The target is an HTH merR-type domain-containing protein from Rhodobacterales.

Target sequence: MNPIIDSTLNGIFSASEVSNLTGARPESVQNWIKRKLIVGHRKIEGGGSQGKHRRFTFFNVMEIAVAQTLMDMHMGAKEAFAAAAQFAHFTGGGEVFGLPEREAALPFHHRHGDTIFGVAADRTFEELWDAGSNYDTYGKLRRHLGSEHFLTVNASEVFNTVCARMQYHPFEVLDAAYPKDAKL

Starting minibinder: EYFHKKVVVKKKYGDAMEKLYQELFDKGLIEGYGFDYSDDLVVAKRLFDEEDKEELDKIIKAKVEELEKED

Computed backbone of the complex, before any changes:
């Protein structure tokens, strides 16, 4: 097991650490837990906080980071978390779409450019963007989202920010997570 | 901890699969779901507790077989 992966993708974080890594206010994180918006933190097994130290995964960190970005664009919290879960808790890309494989909570490997997370009313999609190329990111997002109206999040930049706050270089994390891409 | 799984079907089955996954979500059998559309296909994705895996596999396999027979 790679030590970088153990500290990032396999990491376990307190609510305070989640707030620091995502930039979300601690009060907001608590509210979203109470509203059952966060995957893996939706079950209320009785009153009080008997598990005084909630344990969040890296997938939760990225879920909250992406949801926060969407809410900054005035998306409602319920909708923002529903969309963010698609990035954070599912793999993406793949041969069906002519894309590399994307691991849950991660952008595509940086060798492919940036990962753009598109959010329409009832769909999401993760597409590549390579600045200076003629790759038709907008057209592909429109096609897969089935909509000419959508928000975009640069998921690579969200990931880069979280990694920087964890004091890890994002490219080293992606090389560890995508060994086949790293060797090319 | 949740598992996720994908099934790829013809795009014309997308509405039926969306209806099924919404029903499963409403019943609490899946924790989340999503659909990625290409020109010809749809990738139906589900997030679920591992204890429900066998039941879900049976339900979804049966639905896909039903749609393929009616095709």
């Amino acid at each position: 097991m790679n030590p970088i992966i153990d500290s990032t993708l396999n990491g376990i974080f307190s609510a305070s650490e989640v707030s620091n890594l995502t930039g979300a206010r601690p009060e907001s994180v608590q509210n979203w837990i109470k509203r059952k918006l966060i995957v893996g933190h939706r079950k209320i097994e009785g009153g009080g906080s008997q598990g005084k130290h909630r344990r969040f995964t890296f997938f939760n960190v990225m879920e909250i980071a992406v949801a926060q970005t969407l809410m900054d664009m005035h998306m409602g919290a319920k909708e923002a978390f529903a969309a963010a879960a698609q990035f954070a808790h599912f793999t993406g890309g793949g041969e069906v779409f002519g894309l590399p494989e994307r691991e849950a909570a991660l952008p595509f490997h940086h060798r492919h450019g940036d990962t753009i997370f598109g959010v329409a009313a009832d769909r999401t999609f993760e597409e590549l963007w390579d600045a200076g190329s003629n790759y038709d990111t907008y057209g592909k997002l429109r096609r897969h989202l089935g909509s000419e109206h959508f928000l975009t999040v640069n998921a690579s930049e969200v990931f880069n920010t979280v990694c920087a706050r964890m004091q890890y270089h994002p490219f080293e994390v992606l090389d560890a997570a995508y060994p086949k891409d790293a060797k090319l | 901890e949740y598992f996720h799984k994908k099934v790829v079907v013809k795009k014309k089955y997308g509405d039926a699969m969306e209806k099924l996954y919404q029903e499963l979500f409403d019943k609490g059998l899946i924790e989340g779901y999503g659909f990625d559309y290409s020109d010809d296909l749809v990738v139906a994705k589900r997030l679920f507790d591992e204890e429900d895996k066998e039941e879900l596999d049976k339900i979804i396999k049966a639905k896909v077989e039903e749609l393929e027979k009616e095709d």

Every structure and outcome here is a computer prediction, and no binding has been measured.

The first step combines Tyr2Asp, Tyr33Phe and Gly34Asn. The binder's Tyr2 rests on target Val39 and Gly40, while on its second strand Tyr33 makes a backbone hydrogen bond to target Gln86 and Gly34 grazes that residue. Is predicted binding weaker or stronger? Much weaker, so the start remains the working design. Asn34 gains contact with target Gln86 and Phe90, but Asp2 finds no steady partner, the backbone bond disappears, and binder Glu31 loses its salt bridge to target Arg42. These losses probably outweigh the gain.

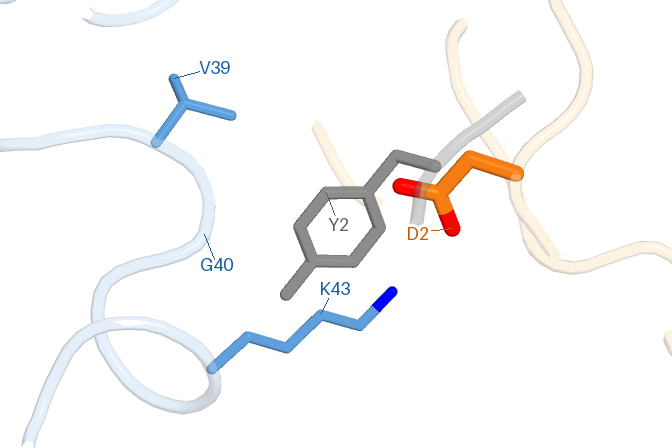
Tyr2Asp near Val39, Gly40 and Lys43, with the old side chain gray, the new one orange and target residues blue. Here and below, any dashes link polar atoms that lie close in one sampled model; the text goes by what most predictions agree on, which may be fewer bonds.

Next come Ser38Tyr, Asp39Tyr and Arg46Val. In a binder loop, Ser38 touches target Phe97 and Asp39 pairs with target Arg143; Arg46 only brushes target Phe90. Is the prediction better, worse or a tie? Far worse. Tyr38 reaches target Val96 and His144 too, but displaced packing may be the price, as binder Leu41 loses Val96. Neutral Tyr39 lies against Arg143 without replacing the salt bridge.

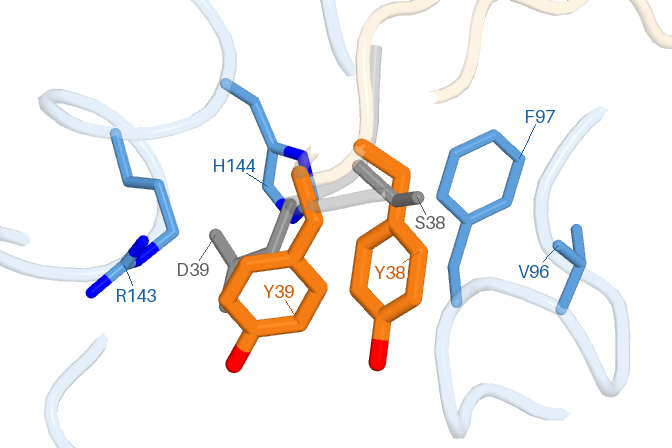
Ser38Tyr and Asp39Tyr beside target Val96, Phe97, Arg143 and His144.

His4Glu changes a first-strand residue lying against target Phe90 and Thr91, and Asp36Gln changes a second-strand residue against target Phe97 and Phe125. Does the pair hurt predicted binding? No, it helps, and this becomes the working design. Both keep their packing and add hydrogen bonds: Glu4 to Thr91's backbone and side chain, Gln36 to target Glu126 and the backbone of Thr124. Binder Lys45 also bonds to Thr91's backbone. Well-placed polar tips probably explain the gain, though neither mutation is tested alone.

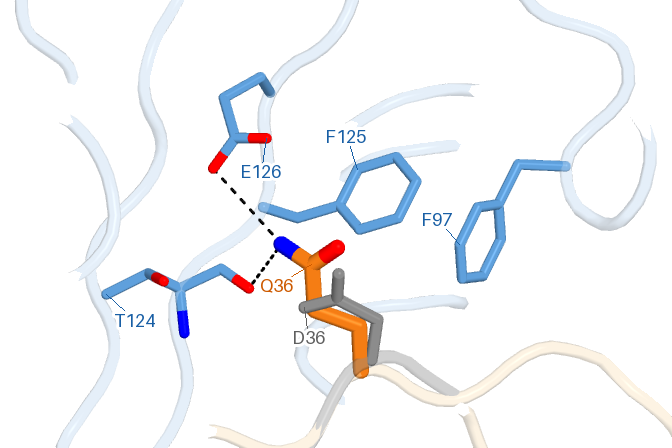
Asp36Gln among target Phe97, Thr124, Phe125 and Glu126.

Glu4Asn and Gln36Ile replace those same residues, which bond to target Thr91, Thr124 and Glu126. Should we keep them, cut them or stay indifferent? Cut them; predicted binding falls sharply. The shorter Asn4 still bonds to Thr91 but misses its backbone. Ile36 packs against both phenylalanines, yet its hydrocarbon side chain cannot hydrogen-bond. Packing alone seems insufficient here.

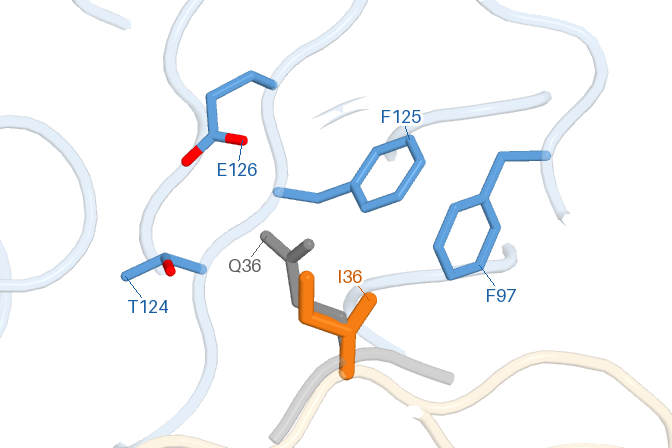
Gln36Ile with target Phe97, Thr124, Phe125 and Glu126.

Tyr33Gly strips the ring from the residue whose backbone bonds to target Gln86, and Arg46Val shortens one that skims target Phe90. Is this variant predicted to bind more weakly or more strongly? Probably neither, and the working design stays. Gly33 retains the backbone bond and Val46 still skims Phe90, suggesting that neither original side chain contributes much.

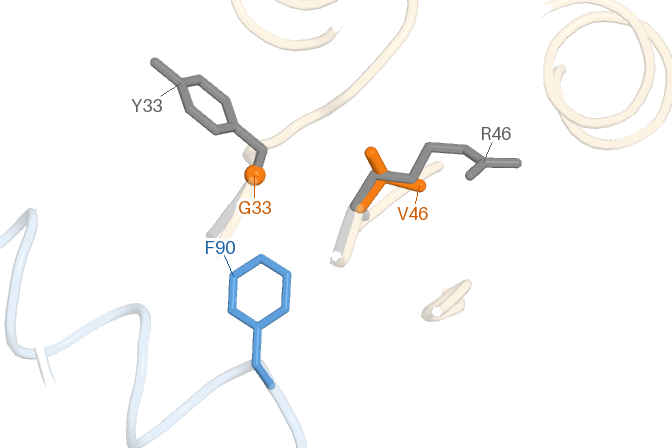
Tyr33Gly and Arg46Val near target Phe90.

Now take Ser38Phe and Lys45Tyr. Ser38 touches target Phe97, while Lys45, on the third strand, lies against target Phe90 and bonds to Thr91's backbone. Better, worse or tied in the prediction? Worse, by a wide margin. Tyr45 loses that bond. Phe38 spreads onto target Val96 and His144, while binder Leu41 and Val43 lose Val96 and Gln36 loses Thr124. As with tyrosine, a ring at position 38 may crowd out its neighbours.

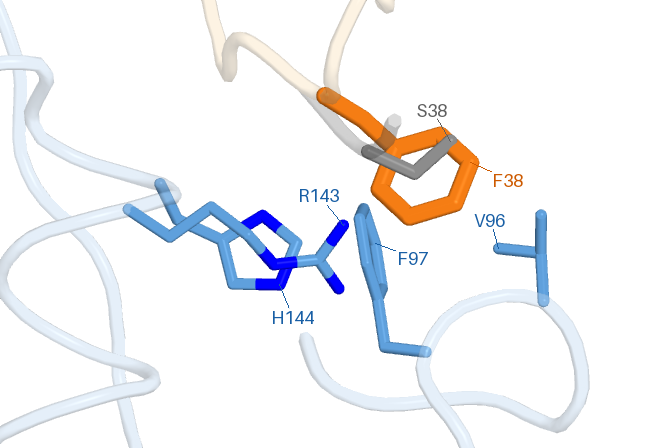
Ser38Phe beside target Val96, Phe97, Arg143 and His144.

Gly32Leu, Tyr33Gly and Gly34Ser rework the second strand. The two glycines make only glancing contact with target Phe90, and Tyr33 holds the backbone bond to target Gln86. Is modelled binding harmed? No, it improves, and all three mutations enter the working design. Leu32 and Ser34 settle against Phe90, Ser34 hydrogen-bonds to Gln86, and Gly33 preserves the backbone bond. Since Tyr33Gly appeared in a tie earlier, the gain probably comes from side chains filling space the glycines left empty.

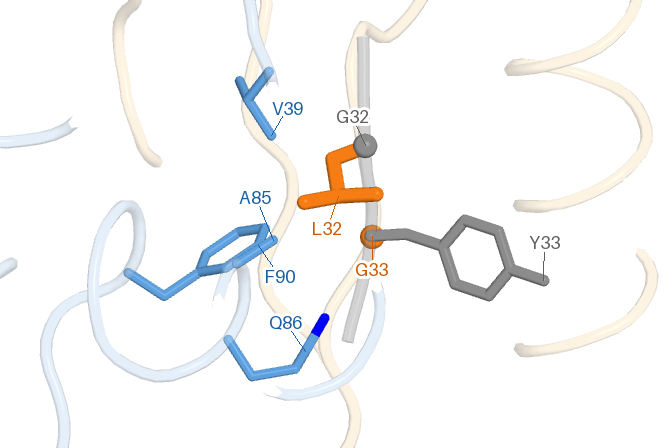
Gly32Leu and Tyr33Gly near target Val39, Ala85, Gln86 and Phe90.

Lys11Arg and Glu50Pro fall in the binder's first and second helices, at positions with no steady target contact. What is the call: keep, cut or indifferent? Indifferent; predicted binding is flat, so neither is carried forward. Pro50 stays clear of the target. Arg11 approaches the like-charged target Arg123, apparently at little cost.

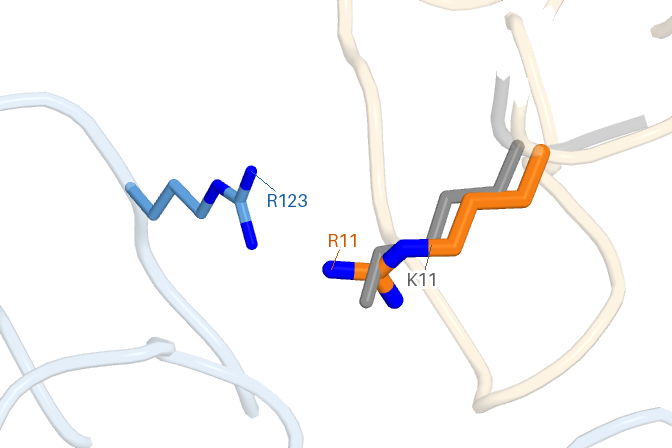
Lys11Arg near target Arg123.

The next step makes Glu4Ser, Leu32Phe and Val43Ile. Glu4 bonds to target Thr91, Leu32 covers target Phe90, and Val43 sits on target Val96 and Phe97. Do we expect weaker or stronger binding? Much weaker. Ile43 keeps its partners and Phe32 adds target Ala85, but Ser4 no longer reaches Thr91, and binder Gly33 loses its bond to Gln86. Serine may be too short, and the ring may nudge the second strand out of place.

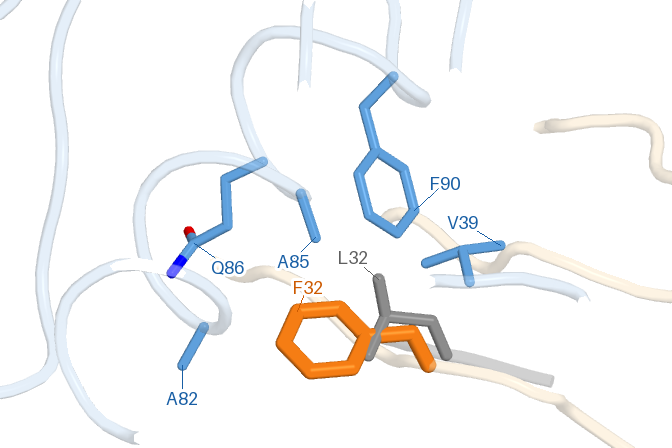
Leu32Phe among target Val39, Ala82, Ala85, Gln86 and Phe90.

Glu4Tyr and Leu32Met again replace the glutamate on target Phe90 and Thr91 and the leucine on Phe90. Does the prediction come out better, worse or level? Far worse. Met32 keeps Phe90 and adds target Ala85. Tyr4 bonds to Thr91's side chain but gives up its backbone and Phe90, and binder Lys45 loses its bond to that side chain. Every replacement for Glu4 has lost the backbone bond, making it a plausible shared cause.

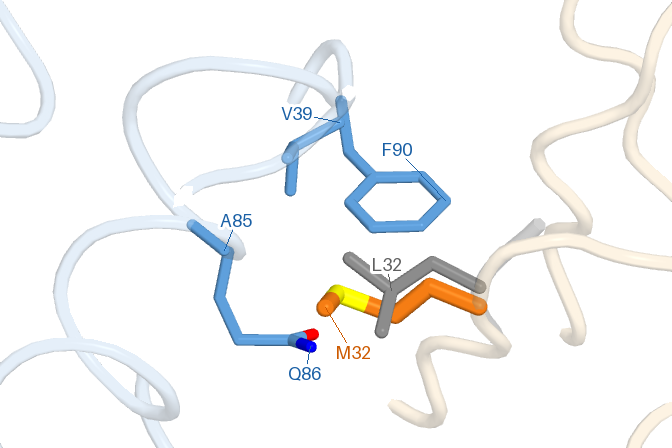
Leu32Met with target Val39, Ala85, Gln86 and Phe90.

Consider Tyr2Phe and Lys45Arg. Tyr2 now rests on target Gly40 and Lys43, while Lys45 lies along target Phe90 and bonds to Thr91. Do these mutations hurt? No, predicted binding is essentially unchanged, and the working design stands. Phe2 keeps its partners and adds target Val39; Arg45 preserves the Thr91 bonds. A ring and a long, positive hydrogen-bond donor seem to be what matters at these positions.

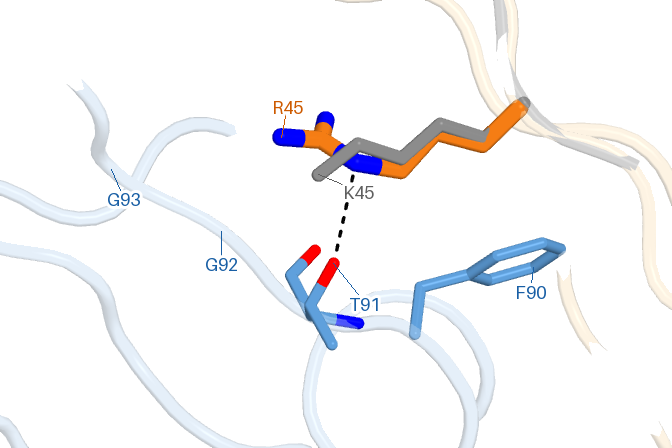
Lys45Arg beside target Phe90, Thr91, Gly92 and Gly93.

Glu31Arg, Phe35Arg and Tyr37Phe all lie on the second strand. Glu31 pairs with target Arg42 and bonds to Gly40's backbone, Phe35 grazes target Gln86, and Tyr37 leans on target Arg123 with a backbone bond to His144. Keep them, cut them, or does it not matter? Cut them; predicted binding drops steeply. The binder shifts, and none of the new residues holds a steady contact. Reversing the charge opposite Arg42 is a likely contributor, though the shift obscures each mutation's share.

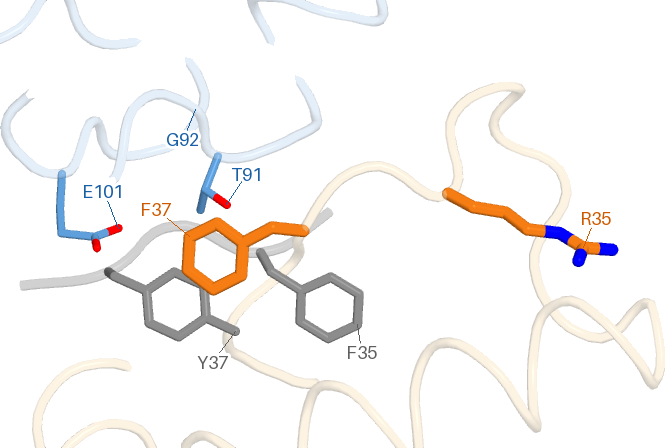
Tyr37Phe and Phe35Arg with target Thr91, Gly92 and Glu101, the old binder laid onto the new pose.

Glu55Lys, Lys61Asp and Lys69Ala alter charges along the second helix, where none of these residues steadily touches the target. Would computed binding be weaker or stronger? Most likely about equal, so the mutations are left behind. The replacements make no steady contact either, which probably explains the tolerance.

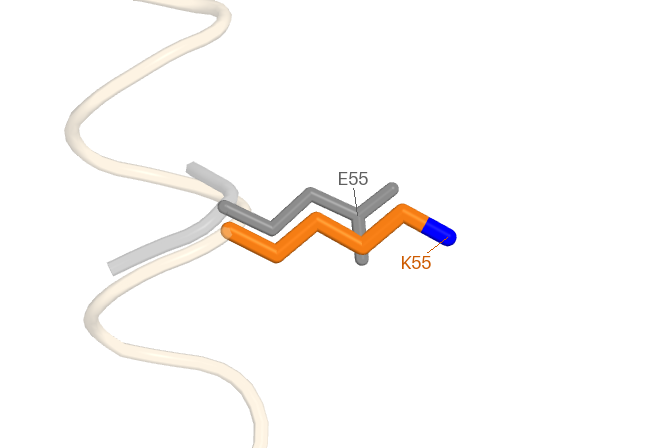
Glu55Lys, with no target residue close enough to be drawn.

Another step brings Leu32Tyr, Phe35Met and Asp49Asn. Leu32 covers target Phe90, Phe35 brushes target Gln86, and Asp49, in a loop, forms a salt bridge with target Lys43. Is the forecast better, worse or even? Much worse. Tyr32 extends to target Val39 and Ala85, but Met35 and the uncharged Asn49 lose touch, and binder Lys45 loses its bond to Thr91's side chain. The missing salt bridge and extra bulk at position 32 may both matter.

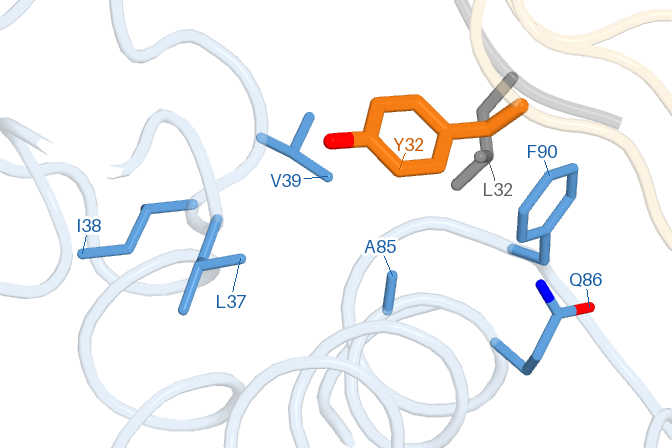
Leu32Tyr among target Leu37, Ile38, Val39, Ala85, Gln86 and Phe90.

Tyr37Thr, Val43Trp and Lys45Thr change the binder's contacts with target Arg123 and His144, Val96 and Phe97, and Phe90 and Thr91, respectively. Does predicted binding suffer? Yes, severely. The binder cannot be placed reliably, so no new contacts can explain the result. Tryptophan may overfill valine's space, and the threonines may fall short of their partners.

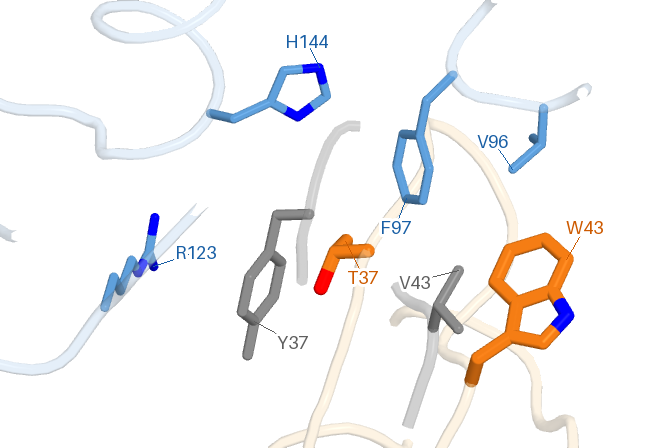
Tyr37Thr and Val43Trp with target Val96, Phe97, Arg123 and His144.

Leu32His, Asp39Val and Arg46Leu replace the leucine on target Phe90, the aspartate paired with target Arg143, and an arginine that hardly meets Phe90. Keep, cut or indifferent? Cut; predicted binding is far poorer, and the binder's position is again uncertain. From chemistry alone, valine cannot form the salt bridge, and polar histidine may suit Phe90 less well than leucine.

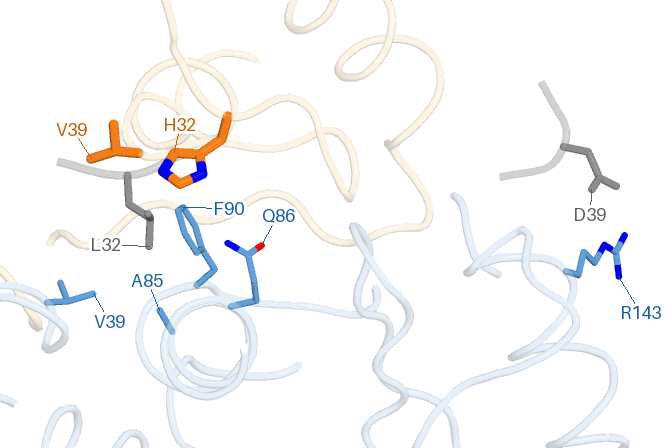
Leu32His and Asp39Val near target Val39, Ala85, Gln86, Phe90 and Arg143, the variant laid onto the earlier design's pose.

The best design overall comes from the seventh step and carries His4Glu, Gly32Leu, Tyr33Gly, Gly34Ser and Asp36Gln. It is predicted to bind far better than the start, with a confidently modelled interface.

Final sequence: EYFEKKVVVKKKYGDAMEKLYQELFDKGLIELGSFQYSDDLVVAKRLFDEEDKEELDKIIKAKVEELEKED

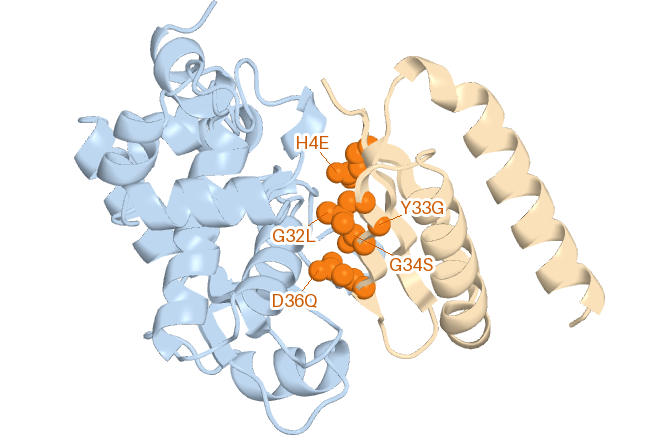
The final complex, with the target pale blue, the binder pale orange and side chains that differ from the start as orange spheres.

The predictions favor a binder whose strands cover the target's exposed hydrophobic residues and hydrogen-bond beside them. Around target Phe90, Thr91 and Gln86, they favor glutamate at binder position 4, leucine at 32, serine at 34, and lysine or arginine at 45. Position 33 bonds through its backbone and needs no side chain. Around target Val96, Phe97 and Phe125, they favor a long polar glutamine at 36, a small residue at 38, and aliphatic Leu41 and Val43. The best design also retains a ring at 2, Tyr37 against target Arg123, and acids at 31, 39 and 49 facing target Arg42, Arg143 and Lys43.

The changes to avoid appear to be rings at 32 or 38, removal of those acids, and loss of the bonds to Thr91, although each was seen only alongside other mutations. The helix positions tested make little predicted difference, and touching more target residues does not make up for lost hydrogen bonds and salt bridges in these models.